Antibody substitutions against Lreu_0941

The target is the UPF0237 protein Lreu_0941 from Lactobacillaceae.

Target sequence: MKAVVSVLGEDQVGIIAKVSALLAQKQINILDVSQTIMDGNFVMMMSVMIPENLDSYQLTNEFTELGKEIGVEINLRNAKIYDAMHNL

Starting antibody Fv, numbered sequentially along each chain: VH: EVQLVQSGAEVKKPGESLKISCKGSGYDFELYEIAWVRQMPGKGLEWMGMILPLGSITRYSPSFQGQVTISADKSITTAYLQWSSLKASDTAMYYCAREGTIFTETIDYWGQGTLVTVSS VL: DIVMTQTPLSSPVTLGQPASISCRSSQSLLASNGINYLSWLQQRPGQPPRLLIYKASNRYSGVPDRFSGSGAGTDFTLKISRVEAEDVGVYYCMQNLRYPLTFGGGTKVEIK

This is the structural model for those sequences.
Amino acid sequence: MKAVVSVLGEDQVGIIAKVSALLAQKQINILDVSQTIMDGNFVMMMSVMIPENLDSYQLTNEFTELGKEIGVEINLRNAKIYDAMHNL
Amino acid sequence: EVQLVQSGAEVKKPGESLKISCKGSGYDFELYEIAWVRQMPGKGLEWMGMILPLGSITRYSPSFQGQVTISADKSITTAYLQWSSLKASDTAMYYCAREGTIFTETIDYWGQGTLVTVSS
Amino acid sequence: DIVMTQTPLSSPVTLGQPASISCRSSQSLLASNGINYLSWLQQRPGQPPRLLIYKASNRYSGVPDRFSGSGAGTDFTLKISRVEAEDVGVYYCMQNLRYPLTFGGGTKVEIK
């Protein structure tokens, strides 16, 4: 299943590595990455491929808890919502 | 066991290109940032930048932005530091180092260094 | 960029006596998770740096207990309780809270 992981927060060392480690632990492939820094704010969007055997609700909770631990906001969203908006 | 093994010493002339390497082993290479650190003769340490091989995500120190290119090939667990045109002031020891670990959350392993000498 | 100021520049020490090295950062290194992202490194002559202390006060694996780190926020100290011949080298503090990572200027420890 294709999804988007968004990461937003104050820029600090290790954000990308920690998010990527959770992705690799779950065997989630990164398809594309967009990252920028705006006035010290870290902004990243990752297009990912989630294996069918993963519970998306549990995975969303794990990203939310990681975000709390490292002080950023992490959201997991179904790529179909972006596809629908893009095709308008 | 975690190891970072760097390519051998280089002697170059100003204006030449150079690409030095750092091969990581004993850990999941793509999950850890590899930093490059310069030490000019008799001087301290300077962080040049890093790459996370997963996604090829780079950060550069402002002092080195546009001066060097950091890259990685995760299929052979190797990171690179590259100059398109060397200057005499690039003469230094260059270390690769692993950063962003889950336990220590800092640089915990260093390569042996690559001495680069740039002279006419 | 976070500026790291390290003192003294040189610390000649009689064998078996203590050494103390100060590191000051231009910004607090205390993250929102309560961790100070301050490390101490040792570089022996002719060798790459190695990690001694992480998160301000934690000794890395294999580091002798004569090394200790303390401090928080912007002020940090590395102490060597009894300097040995093998402790000769240059010591660096390093912050890894914000990119770019930055180092102190180094403190040379030598036996007098």

The structures and binding effects described here are computed predictions, not measurements.

The first candidate is heavy I57H, in CDR-H2, where isoleucine rests against target Ile16 and Val33. Where does it land relative to the starting design? Prediction: above it, becoming the running best. Histidine keeps the Ile16 contact and trades Val33 for a hydrogen bond to target Gln35, so a polar ring may suit this partly polar spot. Elsewhere, light Asn33 and Tyr99 gain hydrogen bonds to the target backbone, while heavy Arg59 leaves target Ile37.

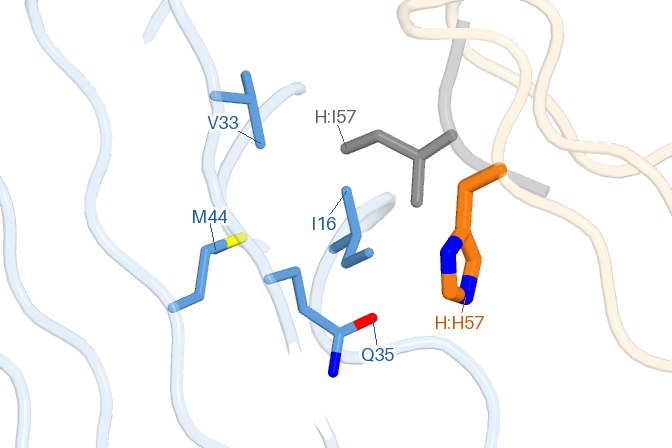
Heavy I57H beside target Ile16, Val33, Gln35 and Met44, with the old side chain gray, the new one orange and target residues blue. The close-ups each come from a single predicted structure, whose polar contacts are dashed; the description keeps to bonds found in a majority of the models.

Light Leu101, in CDR-L3, touches target Val13. Is L101R an improvement on the running best? Prediction: no, a large step backward. The antibody cannot be placed reliably on the target. A long, charged side chain probably fits poorly against hydrophobic valine.

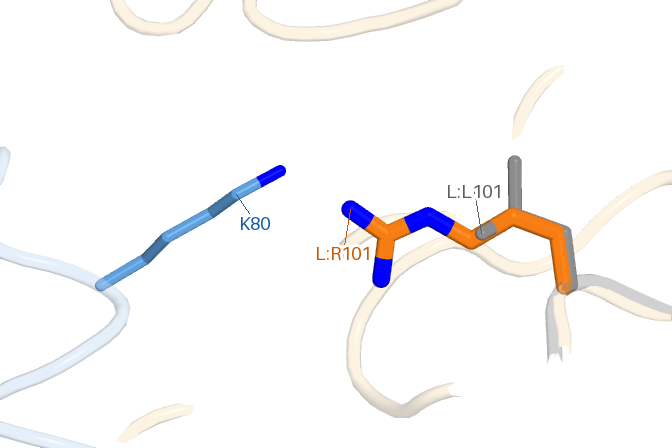
Light L101R near target Lys80, with the previous binder overlaid on the new pose.

Heavy L31W comes together with light Y99S. Heavy Leu31, in CDR-H1, grazes target Ala17, Ser20 and Ala24; light Tyr99, in CDR-L3, lies against target Gln12 and Val13 and hydrogen-bonds to the Gly14 backbone. True or false: this candidate binds less tightly than the running best? Prediction: true, far less tightly. No dependable complex emerges. Tryptophan may crowd the target helix, and serine lacks tyrosine's reach, but their effects cannot be separated.

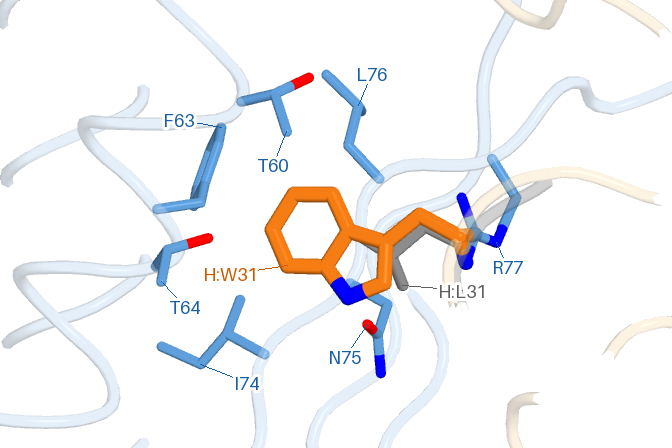
Heavy L31W near target Thr60, Phe63 and Leu76, with the previous binder overlaid on the new pose.

Heavy Glu105, in CDR-H3, leans on target Lys18 and forms a salt bridge with it. Does E105D weaken or strengthen binding? Prediction: it strengthens binding and is carried forward. Aspartate gives up the packing but keeps the bridge, and heavy Arg59 regains target Ile37. The shorter acid may sacrifice less flexibility to pair with lysine.

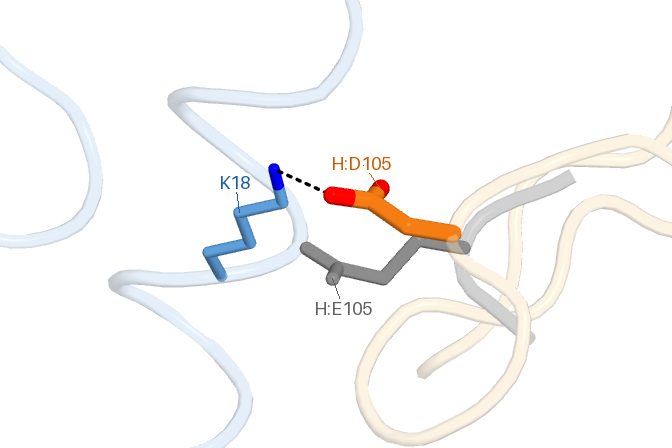
Heavy E105D beside target Lys18.

Heavy His57 now contacts only target Ile16. Where does the reversal H57I land relative to the running best? Prediction: below it. Isoleucine touches both Ile16 and Val33 again, so broader hydrophobic contact is apparently not enough. Histidine's flat shape or polarity may matter even without a steady hydrogen bond.

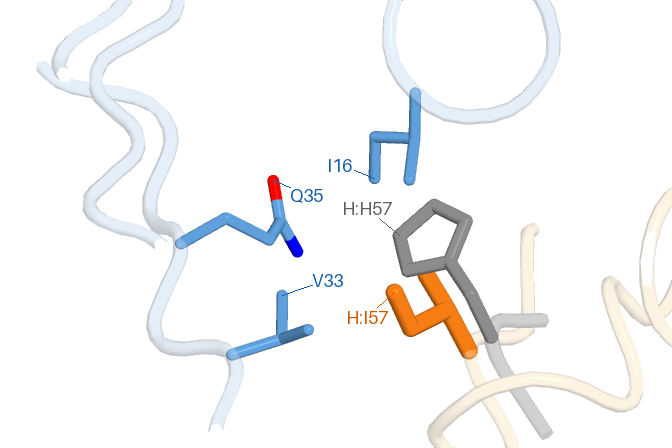
Heavy H57I beside target Ile16, Val33 and Gln35.

Light Y99N replaces the tyrosine that meets target Gln12, Val13 and the Gly14 backbone. Is this an improvement on the running best? Prediction: no, a large step backward. The binding arrangement becomes uncertain. Asparagine can form hydrogen bonds, but it is probably too short to reach that backbone or replace the ring's packing.

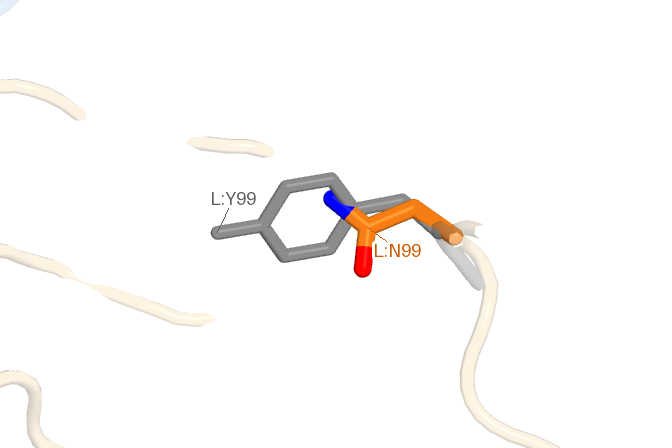
Light Y99N, with the previous binder overlaid on the new pose.

Now pair heavy L54I with light Y99H. Heavy Leu54, in CDR-H2, touches target Ile30, while light Tyr99 holds the target's Gln12 to Gly14 loop. True or false: the pair binds less tightly than the running best? Prediction: true, less tightly. Isoleucine retains Ile30, but histidine keeps only Val13, and light Leu101 loses its own Val13 contact. These losses point toward Y99H, though neither substitution is tested alone.

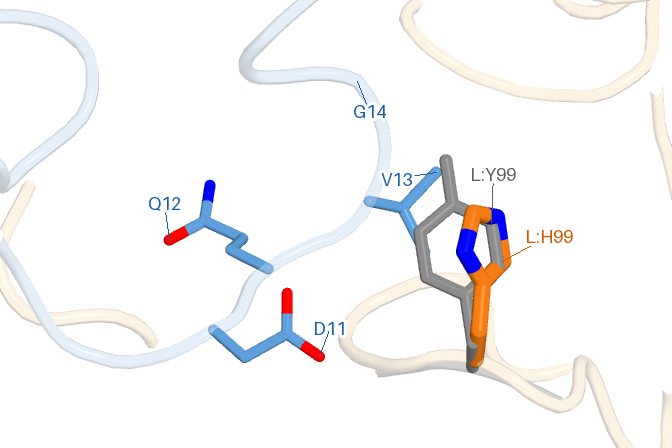
Light Y99H beside target Asp11, Gln12, Val13 and Gly14.

Consider heavy H57I with light N96E. Heavy His57 contacts target Ile16, and light Asn96, in CDR-L3, just brushes target Val13. Does the combination weaken or strengthen binding? Prediction: it weakens binding greatly. Isoleucine adds target Val33, glutamate still only brushes Val13, and heavy Thr101 and Ile102 pick up target Ala17 and Ala21, none of which explains the drop. Since H57I alone costs less, N96E appears to add harm, perhaps by placing charge beside a hydrophobic patch.

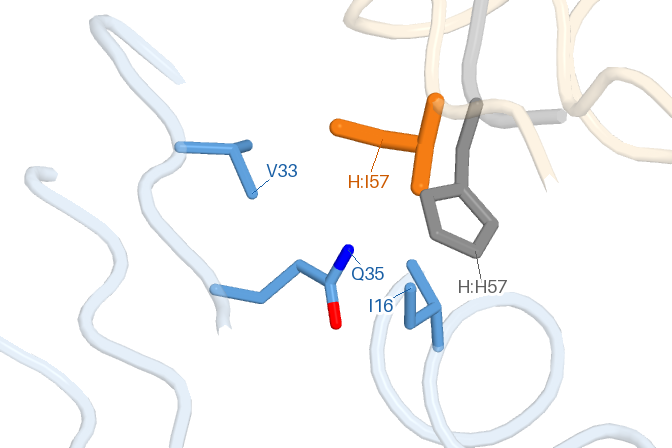
Heavy H57I with target Ile16, Val33 and Gln35.

Heavy Gly55, in CDR-H2, makes no lasting contact with the target. Where does G55V land relative to the running best? Prediction: far above it, and the substitution is kept. Valine reaches target Ile30 and Val33, and heavy Thr101 gains target Ala17. The added side chain likely fills empty space over these hydrophobic strand residues.

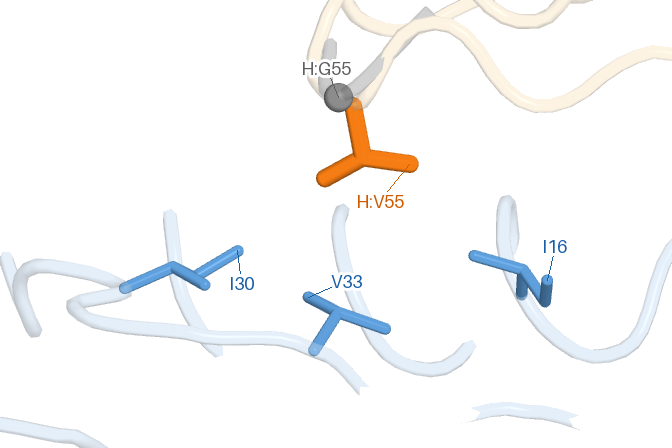
Heavy G55V beside target Ile16, Ile30 and Val33.

Heavy Thr101, in CDR-H3, sits against Ala17 of the target helix. Is T101Q an improvement on the running best? Prediction: no, roughly equal, so threonine stays. Glutamine makes the same contact, and its longer amide side chain apparently finds no extra partner.

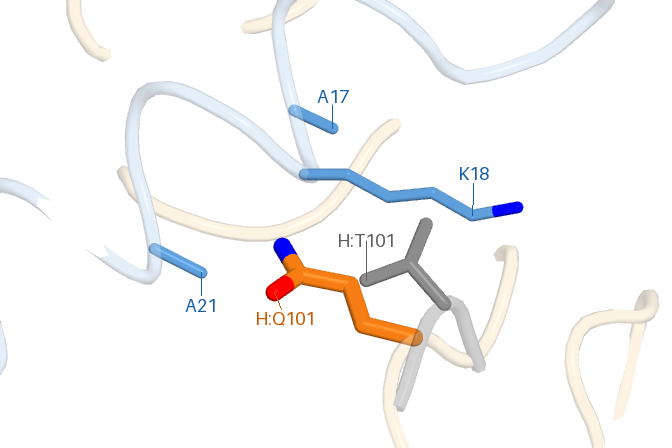
Heavy T101Q beside target Ala17, Lys18 and Ala21.

Light Arg98, in CDR-L3, lies along target Glu10, forms a salt bridge with it and hydrogen-bonds to the Asp11 backbone. True or false: the R98G candidate binds less tightly than the running best? Prediction: true, far less tightly. No trustworthy placement is found. Glycine removes the charge and reach that probably anchor this loop, and it may also loosen the backbone.

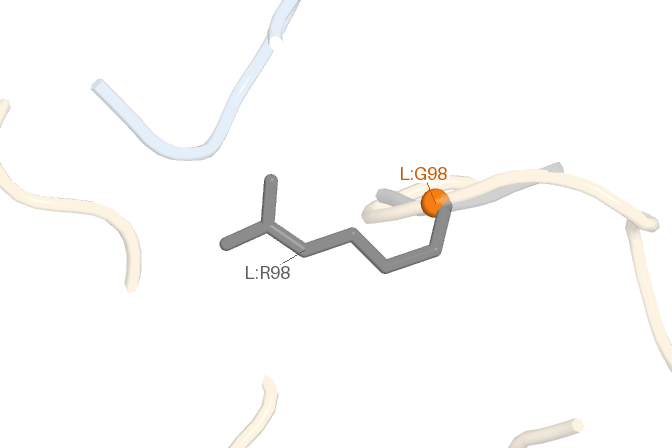
Light R98G, with the previous binder overlaid on the new pose.

Heavy F103E comes with light L97F. Heavy Phe103, in CDR-H3, has no consistent target contact; light Leu97, in CDR-L3, touches target Gln12 and shares a backbone hydrogen bond with Val13. Does the pair weaken or strengthen binding? Prediction: it strengthens binding, and both are carried forward. Glutamate likewise finds no steady partner, and the new phenylalanine repeats leucine's interactions. The contacts leave the gain unexplained, and neither substitution can claim it alone.

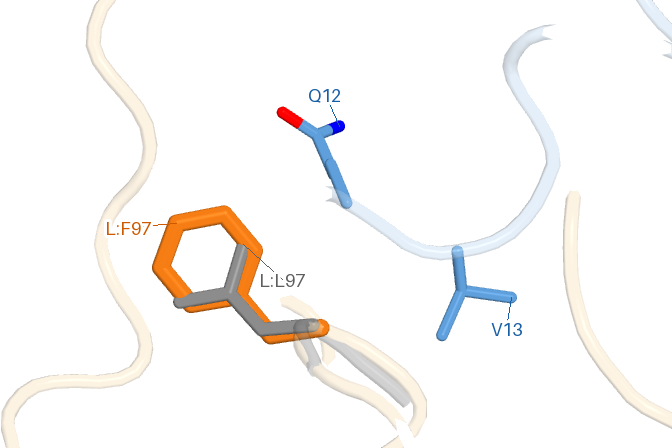
Light L97F beside target Gln12 and Val13.

Heavy Leu52, in CDR-H2, nestles against target Ile16 and Ala17. Where does L52I land relative to the running best? Prediction: far below it. Isoleucine keeps both partners, although heavy Thr101 loses a contact it now has with target Lys18. That hardly accounts for so large a drop; branching nearer the backbone may spoil a close fit against the helix.

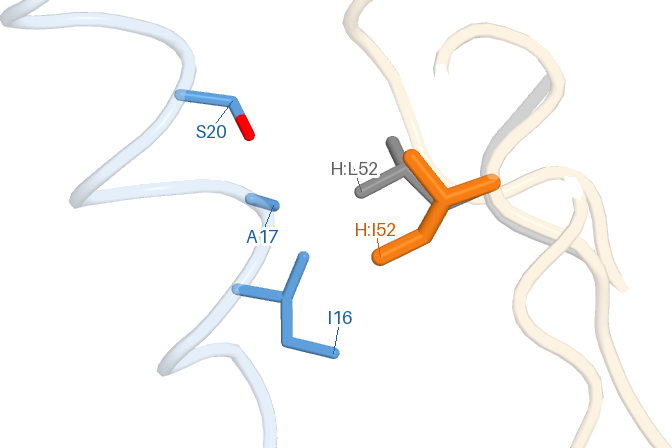
Heavy L52I beside target Ile16, Ala17 and Ser20.

In the running best, heavy Thr101 touches target Ala17 and Lys18. Is T101V an improvement? Prediction: no, roughly equal, and threonine remains. The similarly shaped valine preserves both contacts, suggesting that the hydroxyl contributes little.

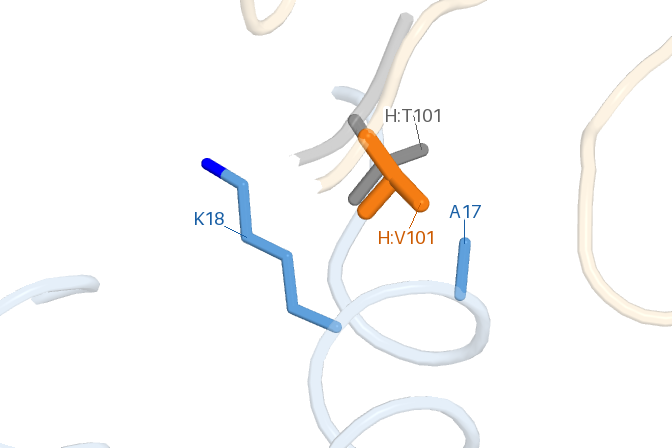
Heavy T101V beside target Ala17 and Lys18.

Heavy H57Y changes the ring resting on target Ile16. True or false: this candidate binds less tightly than the running best? Prediction: false; binding is roughly equal, and histidine stays. Tyrosine keeps Ile16 and adds packing and a hydrogen bond with target Gln35, while heavy Val55 recovers a lapsed contact with target Ile30. With no net gain from these additions, either polar ring seems adequate.

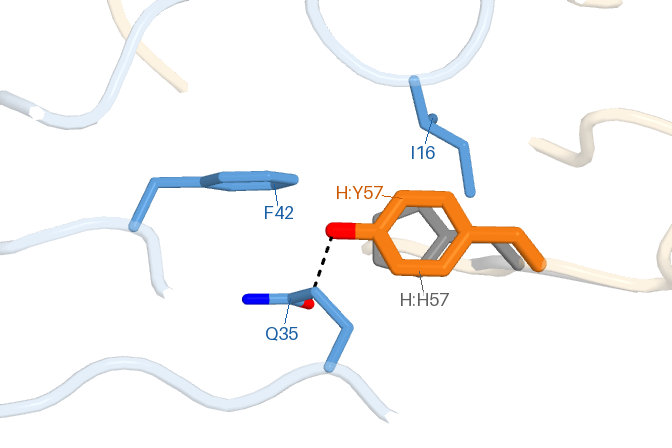
Heavy H57Y beside target Ile16, Gln35 and Phe42.

The best design overall carries heavy G55V, I57H, F103E and E105D with light L97F, and it is predicted to bind far better than the start.

Final sequences: VH: EVQLVQSGAEVKKPGESLKISCKGSGYDFELYEIAWVRQMPGKGLEWMGMILPLVSHTRYSPSFQGQVTISADKSITTAYLQWSSLKASDTAMYYCAREGTIETDTIDYWGQGTLVTVSS VL: DIVMTQTPLSSPVTLGQPASISCRSSQSLLASNGINYLSWLQQRPGQPPRLLIYKASNRYSGVPDRFSGSGAGTDFTLKISRVEAEDVGVYYCMQNFRYPLTFGGGTKVEIK

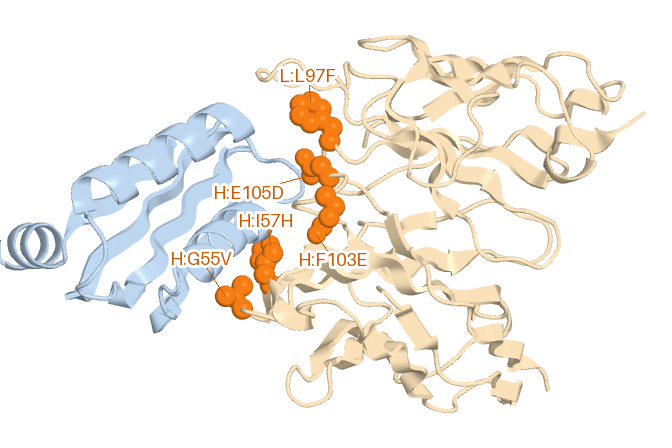
The final complex, with the target pale blue, the binder pale orange and side chains that differ from the start as orange spheres.

What, then, does this target want from a binder? Along target Glu10 to Gly14, the predictions favor a positive charge at light 98, tyrosine's ring and hydroxyl at light 99, a hydrophobic side chain at light 101 and a backbone hydrogen bond from light 97. Over target Ile16, Ala17, Ile30 and Val33, they favor a hydrophobic CDR-H2, with heavy Leu52, Leu54 and Val55, edged by a polar aromatic ring at heavy 57. Heavy Arg59 pairs with target Asp11, and target Lys18 prefers aspartate to glutamate at heavy 105. Heavy 101 accepts threonine, glutamine or valine, while heavy Glu103 and light Phe97 are supported only as a pair.

The predictions argue against shrinking light Arg98 or Tyr99, putting isoleucine at heavy 52 or 57, and bringing charge beside target Val13, as with arginine at light 101 and probably glutamate at light 96.